The target is a Bacteroidota protein containing an Activator of Hsp90 ATPase homologue 1/2-like C-terminal domain, and the sequence used here may cover just one domain.

Target sequence: MEENEWSKFRLRVNINADITAAYEAWSSPQALESWFLRKAIFKDAQGNIKDSQAAIEEGDTYEWYWHGYPDSIVEKGTILKANGKDVFSFTFSLKCPVTISIYPEAGETIVELIESNLPTDRENGLKYFVGDSRGWIFYMANLKSILEGGLDLRNKKPDLTDVITS

Starting minibinder, 69 residues: SEEDELAQRILDEVRRMAAEAQAQGNTIEAALLIHVAKLVVQKVDDPGVRQGGRDLIEELQNFIEEEAQ

Backbone model:
Amino acid sequence: MEENEWSKFRLRVNINADITAAYEAWSSPQALESWFLRKAIFKDAQGNIKDSQAAIEEGDTYEWYWHGYPDSIVEKGTILKANGKDVFSFTFSLKCPVTISIYPEAGETIVELIESNLPTDRENGLKYFVGDSRGWIFYMANLKSILEGGLDLRNKKPDLTDVITS
Amino acid sequence: SEEDELAQRILDEVRRMAAEAQAQGNTIEAALLIHVAKLVVQKVDDPGVRQGGRDLIEELQNFIEEEAQ
Repeated sequence: MEENEWSKFRLRVNINADITAAYEAWSSPQALESWFLRKAIFKDAQGNIKDSQAAIEEGDTYEWYWHGYPDSIVEKGTILKANGKDVFSFTFSLKCPVTISIYPEAGETIVELIESNLPTDRENGLKYFVGDSRGWIFYMANLKSILEGGLDLRNKKPDLTDVITS
Repeated sequence: SEEDELAQRILDEVRRMAAEAQAQGNTIEAALLIHVAKLVVQKVDDPGVRQGGRDLIEELQNFIEEEAQ
């Protein structure tokens, strides 16, 4: 399949936190739940459910649930890389790789997200490019807020509907 | 081309979402959609689609400023 400009997008956020803190936000189910997920279920290669503070490792599989969505809305995938310091990668949306890279730039910590291999046919191109980029923009802003000591931007009240929760 | 058609369809969807955000007074959604529109503008070669994206960005920025007053 031929890759084109619409098969990937790149997002970057600057965060006033060290690289270790930025990586740790991705490194356990509990950490992911603090800014991104309502419920982060991970299984190791043997199929055992990992404890909430266990380090996420390459080859783990996941089921992810978000605040503001019923359990019927679930993402399932596999962790492609988790190097313990500055790279975290997983499959997302139709097994498209998402790679997080964390690095310094101009005195700031950058969290970079690249989602690639997005479908570009007429039926799916709109859904994944627009939908996934919009969703990730929200959650990367929330990551910045949380790591800089700010508020959690997510709505967690289940009786509020039609409000921004992602 | 097929790529140009996809670009225009993506911009049209962002515009539809933007119109809804403006109708609801939803400045956070408008701000998120500005970033999506910037991704579109960065990738588009067609001058008409690129200008459409820049116009949308300006429209949403003005909306956010008006809501802040």

The site combines the target's N-terminal region, including Glu5, Trp6, Phe9 and Leu11, with a helical stretch from Arg122 to Phe138 and the loop residue Ile164. Nothing here is measured: structures are predicted, and a computed interface score decides each outcome. Each mutant is made from the best design so far, called the working design, and compared with it.

## Mutant 1: L6V/K43H

Binder Leu6, in helix 1, becomes valine, and Lys43, in helix 2, becomes histidine. The starting design cannot be placed reliably on the target, so neither has known contacts.

The mutant is inferior by the score and is dropped. Its placement is also uncertain, leaving no contacts to explain the result.

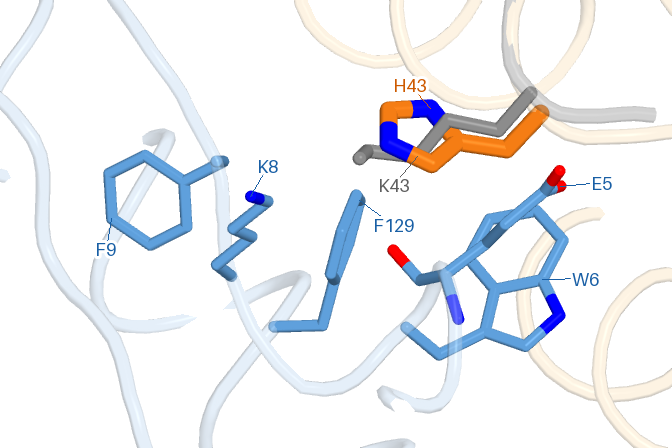
K43H, with the old side chain in gray, the new one in orange, and target Glu5, Trp6, Lys8, Phe9 and Phe129 in blue. Throughout, dashed lines are the polar contacts of just the one model drawn; a bond that most other predictions lack is treated as absent in the text.

## Mutant 2: I10P/V40F

Proline replaces binder Ile10 in helix 1, and phenylalanine replaces Val40 in helix 2. Neither original residue has an assignable partner.

The pair is predicted to impair binding, and again no dependable complex emerges. Proline may disrupt the helix, since it lacks a backbone amide hydrogen, but its effect cannot be separated from the added bulk at position 40.

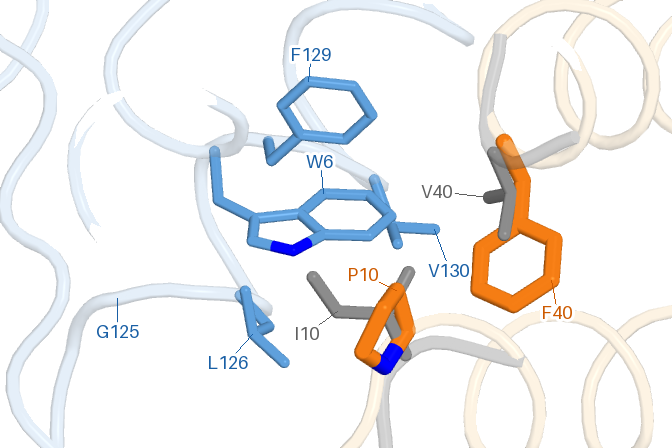
I10P/V40F, shown with target Trp6, Leu126, Phe129 and Val130.

## Mutant 3: E3I/L32Y

Binder Glu3 in helix 1 changes to isoleucine, and Leu32 in helix 2 to tyrosine. What they touch beforehand is likewise unresolved.

By the score this mutant is inferior, so the starting sequence stays. With no trustworthy placement, the cause remains open.

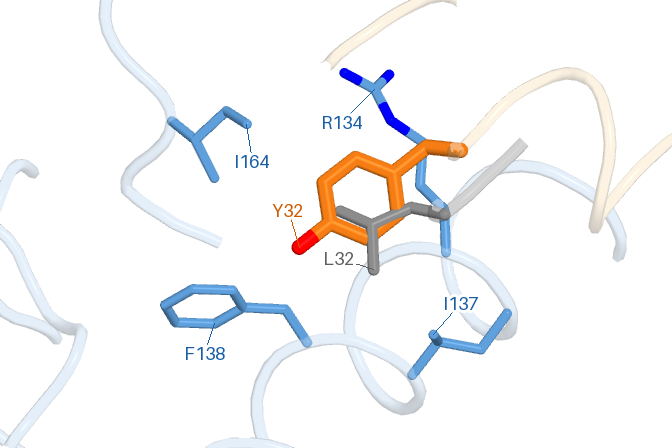
L32Y, shown with target Arg134, Ile137, Phe138 and Ile164.

## Mutant 4: I28L

Binder Ile28, early in helix 2 and without defined contacts, becomes its isomer leucine.

Predicted binding is essentially unchanged, and the substitution is not kept. Leu28 is modelled against target Ile164, but that contact brings no clear advantage in this background.

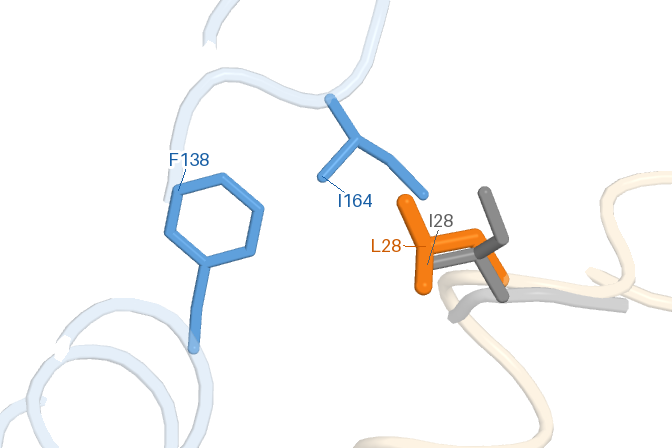
I28L, shown with target Phe138 and Ile164.

## Mutant 5: L32I

The reverse exchange, leucine to isoleucine, is made at binder position 32 in helix 2, whose contacts are so far undefined.

This substitution is predicted to improve binding and enters the working design. Ile32 rests against target Arg134, Ile137 and Phe138, where the arginine's hydrocarbon stem can extend a nonpolar patch. Because the isomers share size and hydrophobic character, the gain probably comes from shape: isoleucine branches closer to the backbone.

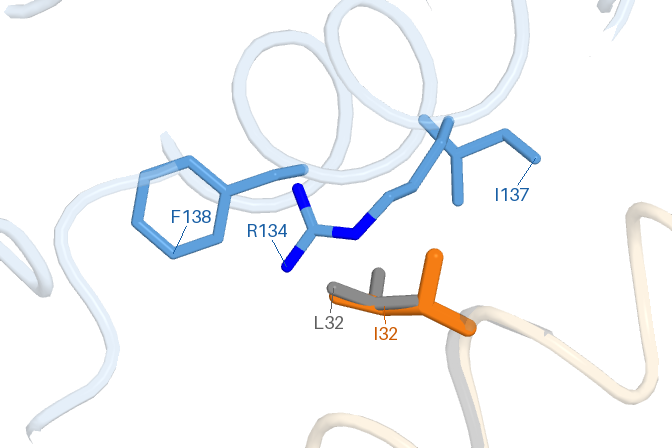
L32I, shown with target Arg134, Ile137 and Phe138.

## Mutant 6: I28L/V44A

Binder Ile28, now touching target Ile164, becomes leucine. Binder Val44, in the loop after helix 2 and against target Trp6, becomes alanine.

The mutant is far superior by the score, and both substitutions are carried forward. Leu28 reaches target Phe138 as well as Ile164, Ala44 still touches Trp6, and binder Lys43 gains contact with target Phe9. Leucine may pay off only once Ile32 sits a turn away, or the smaller alanine may let the helix end settle. Neither substitution can take sole credit.

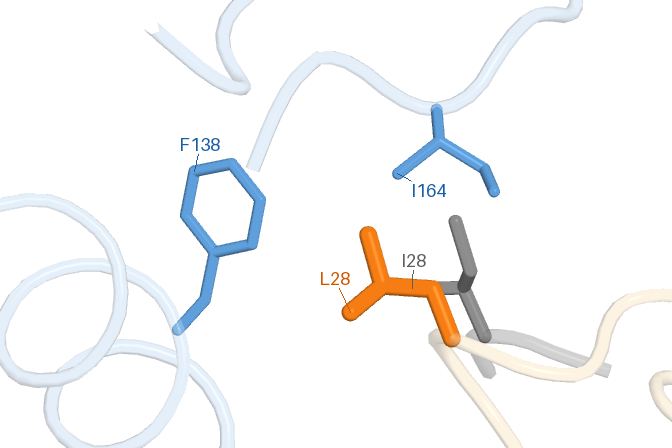
I28L, shown with target Phe138 and Ile164.

## Mutant 7: N26E/L39P

Glutamate replaces binder Asn26, a loop residue touching target Ile164. Proline replaces binder Leu39, which lies in helix 2 against target Leu11 and Phe129.

Binding is predicted to be severely impaired, and the working design stands. Glu26 still meets Ile164, while Pro39 keeps Phe129 but trades Leu11 for target Trp6. Contacts shift widely: binder Val14 and Val36 gain target Val130, Val40 leaves Trp6, and binder Lys43 loses its salt bridge to target Glu5. This suggests that proline distorts helix 2, though N26E may contribute.

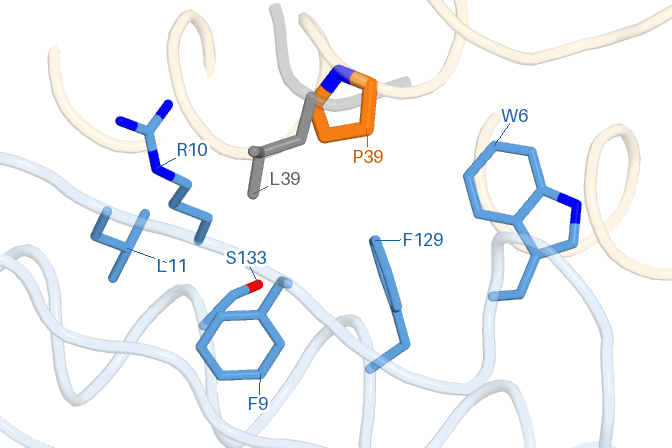
L39P, shown with target Trp6, Phe9, Leu11 and Phe129.

## Mutant 8: E3F/R9L

In helix 1, binder Glu3 becomes phenylalanine and Arg9 becomes leucine. Glu3 touches target Asn4 and Trp6 and hydrogen-bonds to the backbone of target Glu5. Arg9 lies against target Arg122 and bonds to its backbone, with their positive charges close together.

Superior by the score, this mutant becomes the working design. Phe3 contacts target Asn4, Trp6 and now Thr120, and Leu9 stays against Arg122. Broader nonpolar packing and relief of charge repulsion plausibly outweigh the lost hydrogen bonds, although each substitution's share is unknown.

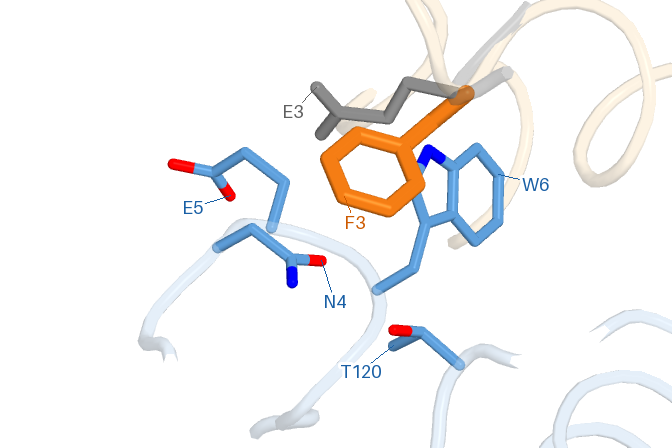
E3F, shown with target Asn4, Glu5, Trp6 and Thr120.

## Mutant 9: A7I

Binder Ala7, in helix 1 against target Trp6, is changed to isoleucine.

The mutant is far inferior by the score and is discarded. Ile7 still touches Trp6, but binder Leu6 and Ile10 both lose that ring, and the salt bridge from Lys43 to target Glu5 breaks. A new contact between binder Val40 and target Phe129 does not compensate. The larger side chain probably acts as a wedge, holding its neighbours off the tryptophan.

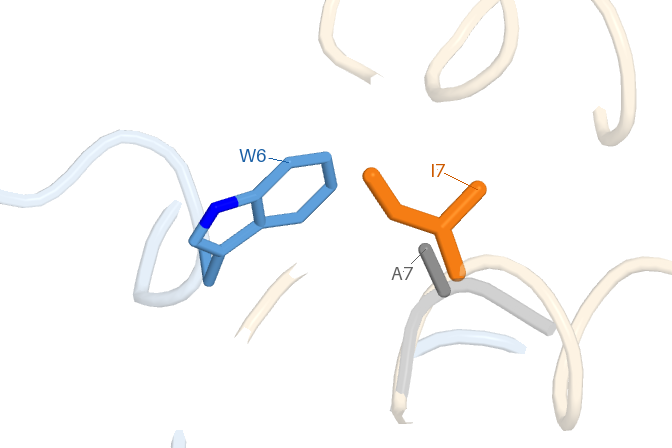
A7I, shown with target Trp6.

## Mutant 10: E5T/L28E

The binder's own Glu5, in helix 1 and salt-bridged to target Arg122, becomes threonine. Binder Leu28, currently against target Phe138, becomes glutamate.

Together they are predicted to impair binding greatly, and neither is kept. Thr5 touches Arg122 but cannot pair with its charge, while Glu28 leaves Phe138 and only grazes target Ile164. Both losing the ion pair and placing a charge beside a nonpolar patch could be costly.

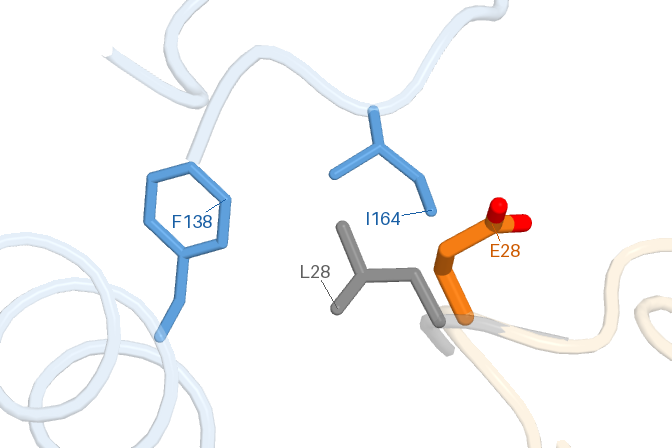
L28E, shown with target Phe138 and Ile164.

## Mutant 11: E2K/F3N

Lysine replaces binder Glu2, which precedes helix 1 and has no lasting target contact. Asparagine replaces binder Phe3, which covers target Asn4, Trp6 and Thr120.

By the score the result is far inferior, leaving the working design as it is. Lys2 finds no stable partner either. Asn3 hydrogen-bonds with Trp6, but the ring's packing is gone. Polar bonds seem a poor exchange for that surface, though the charge reversal at position 2 may also matter.

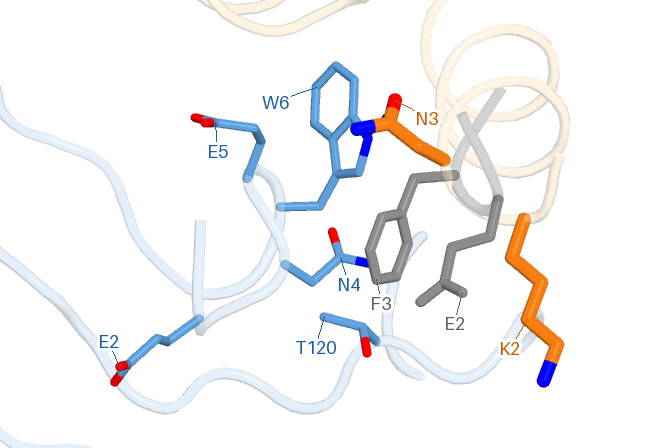
E2K/F3N, shown with the target's Glu2, Asn4, Glu5, Trp6 and Thr120.

## Mutant 12: L6I

Binder Leu6, which sits in helix 1 against target Trp6, Thr120 and Gly125, becomes isoleucine.

The substitution is predicted to impair binding sharply and is set aside. Ile6 has the same partners, yet binder Phe3 loses Thr120 and binder Met17 loses target Val130. Branching next to the backbone may nudge the whole helix out of position. Valine in mutant 1 branches the same way, although it came with another substitution.

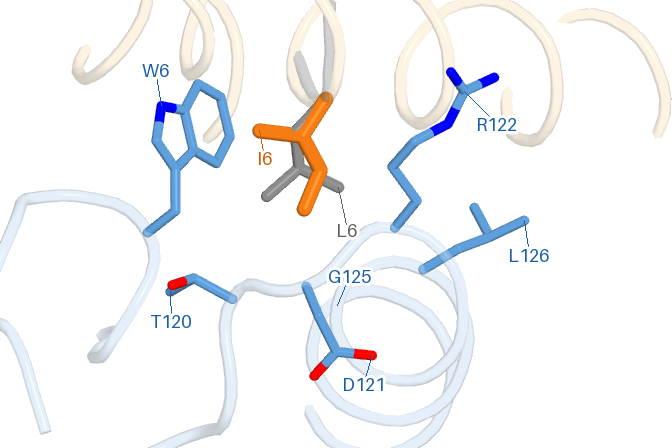
L6I, shown with target Trp6, Thr120, Arg122, Gly125 and Leu126.

## Mutant 13: L9K/I32T

Binder Leu9, against target Arg122, becomes lysine. Binder Ile32, against target Arg134, Ile137 and Phe138, becomes threonine.

This mutant is inferior by a wide margin in the score and is not retained. Lys9 puts a positive charge back beside Arg122, and Thr32 keeps Arg134 and Ile137 but loses Phe138. Threonine branches like isoleucine but is shorter and polar, so reduced packing and renewed repulsion are both likely contributors.

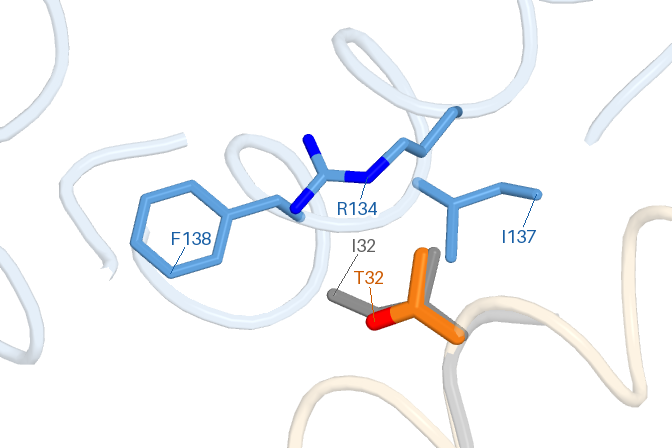
I32T, shown with target Arg134, Ile137 and Phe138.

## Mutant 14: L39Y/K43R

Tyrosine replaces binder Leu39, which touches target Phe9, Leu11 and Phe129, and arginine replaces binder Lys43. The lysine lies along target Glu5, Trp6, Phe9 and Phe129, hydrogen-bonds to the backbones of Glu5 and Lys8, and forms a salt bridge with that glutamate.

The pair is predicted to impair binding strongly, so the working design stays. Tyr39 gains a hydrogen bond to the backbone of target Arg10 but loses Leu11. Arg43 keeps the backbone bonds while losing Phe9 and the salt bridge. One or both larger side chains apparently fit poorly, even with the charge preserved.

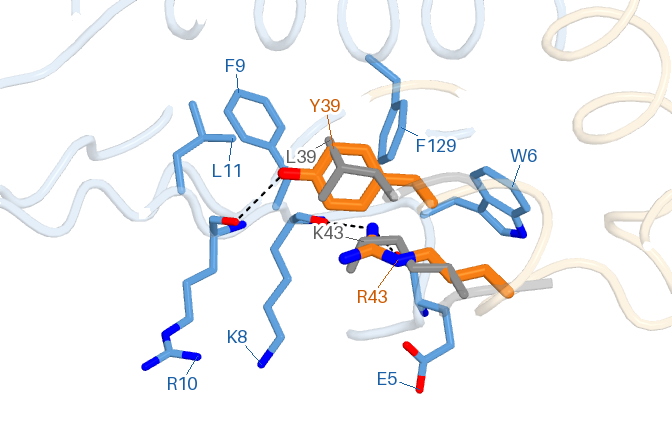
L39Y/K43R, shown with target Glu5, Phe9, Arg10, Leu11 and Phe129.

## Mutant 15: F3A/N26D

Binder Phe3, in contact with target Asn4, Trp6 and Thr120, becomes alanine. Binder Asn26, beside target Ile164, becomes aspartate.

The mutant is inferior by the score and is passed over. Ala3 only brushes Asn4 and Trp6, Asp26 remains on Ile164, and binder Glu5 loses its salt bridge to target Arg122. Removing the ring may loosen the start of helix 1, though the new loop charge could share the blame.

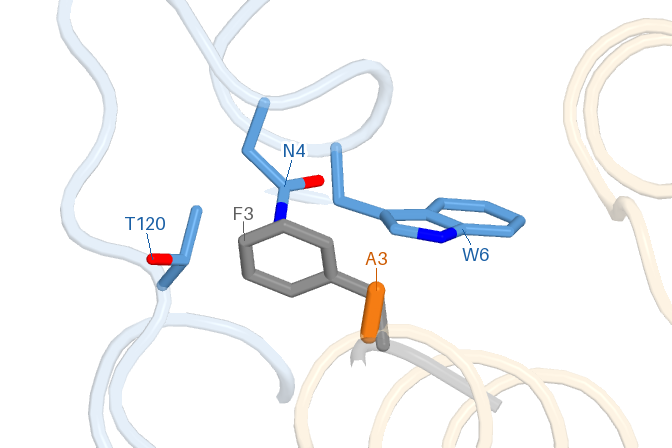
F3A, shown with target Asn4, Trp6 and Thr120.

## Mutant 16: I10M/V36Y

Methionine replaces binder Ile10, which meets target Trp6, Leu126, Phe129 and Val130. Tyrosine replaces binder Val36, in helix 2 against target Arg134.

Far inferior by the score, this mutant is rejected. It can no longer be placed reliably, so there are no new contacts to inspect. Crowding by tyrosine, or loss of isoleucine's compact fit, is only a conjecture.

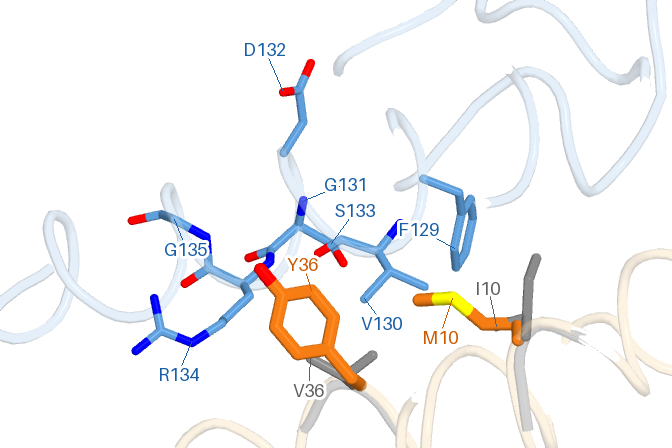
I10M/V36Y laid onto the working design's pose, with target Phe129, Val130, Ser133 and Arg134.

## What the predictions favor

The best design overall is mutant 8, which carries E3F/R9L/I28L/L32I/V44A. It is far superior to the start by the score, and its interface is predicted with confidence.

Final sequence: SEFDELAQLILDEVRRMAAEAQAQGNTLEAAILIHVAKLVVQKADDPGVRQGGRDLIEELQNFIEEEAQ

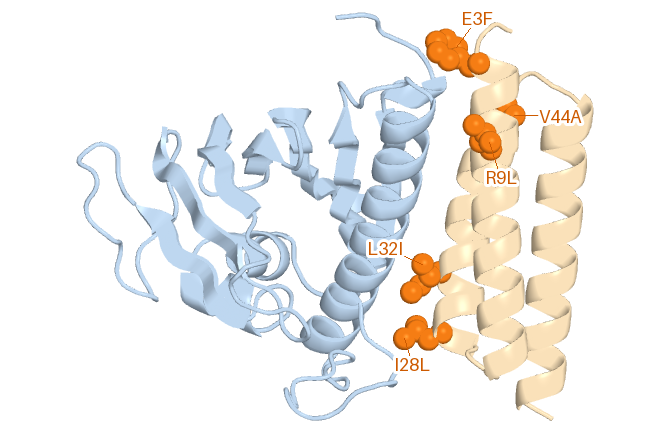
The final complex, with the target in pale blue, the binder in pale orange, and the side chains that differ from the start as orange spheres.

The predictions favor two helices presenting a closely fitted nonpolar face. On helix 1, they prefer an aromatic ring at position 3, leucine at 6 and a small alanine at 7, all around target Trp6, with binder Ile10 spanning from that ring to target Leu126, Phe129 and Val130. Beside target Arg122, they favor an acidic residue at binder position 5 and an uncharged, nonpolar one at 9.

On helix 2, they favor Leu28 and Ile32 at the patch around target Phe138, and Leu39 against target Phe9, Leu11 and Phe129. Binder Val36 and Val40 add compact packing, while Glu29 and Lys43 pair with target Arg134 and Glu5, respectively.

The preferences for binder Leu6, Ala7 and Ile32 rest on single substitutions, whereas the others are inferred from paired substitutions or modelled contacts. Taken together, the predictions argue against proline within the helices, extra bulk at positions 7, 36, 39 and 43, positive charge at 9, and polar side chains at 3, 28 and 32. They also favor choosing between isomers position by position, since isoleucine is preferred at 32 and leucine at 6.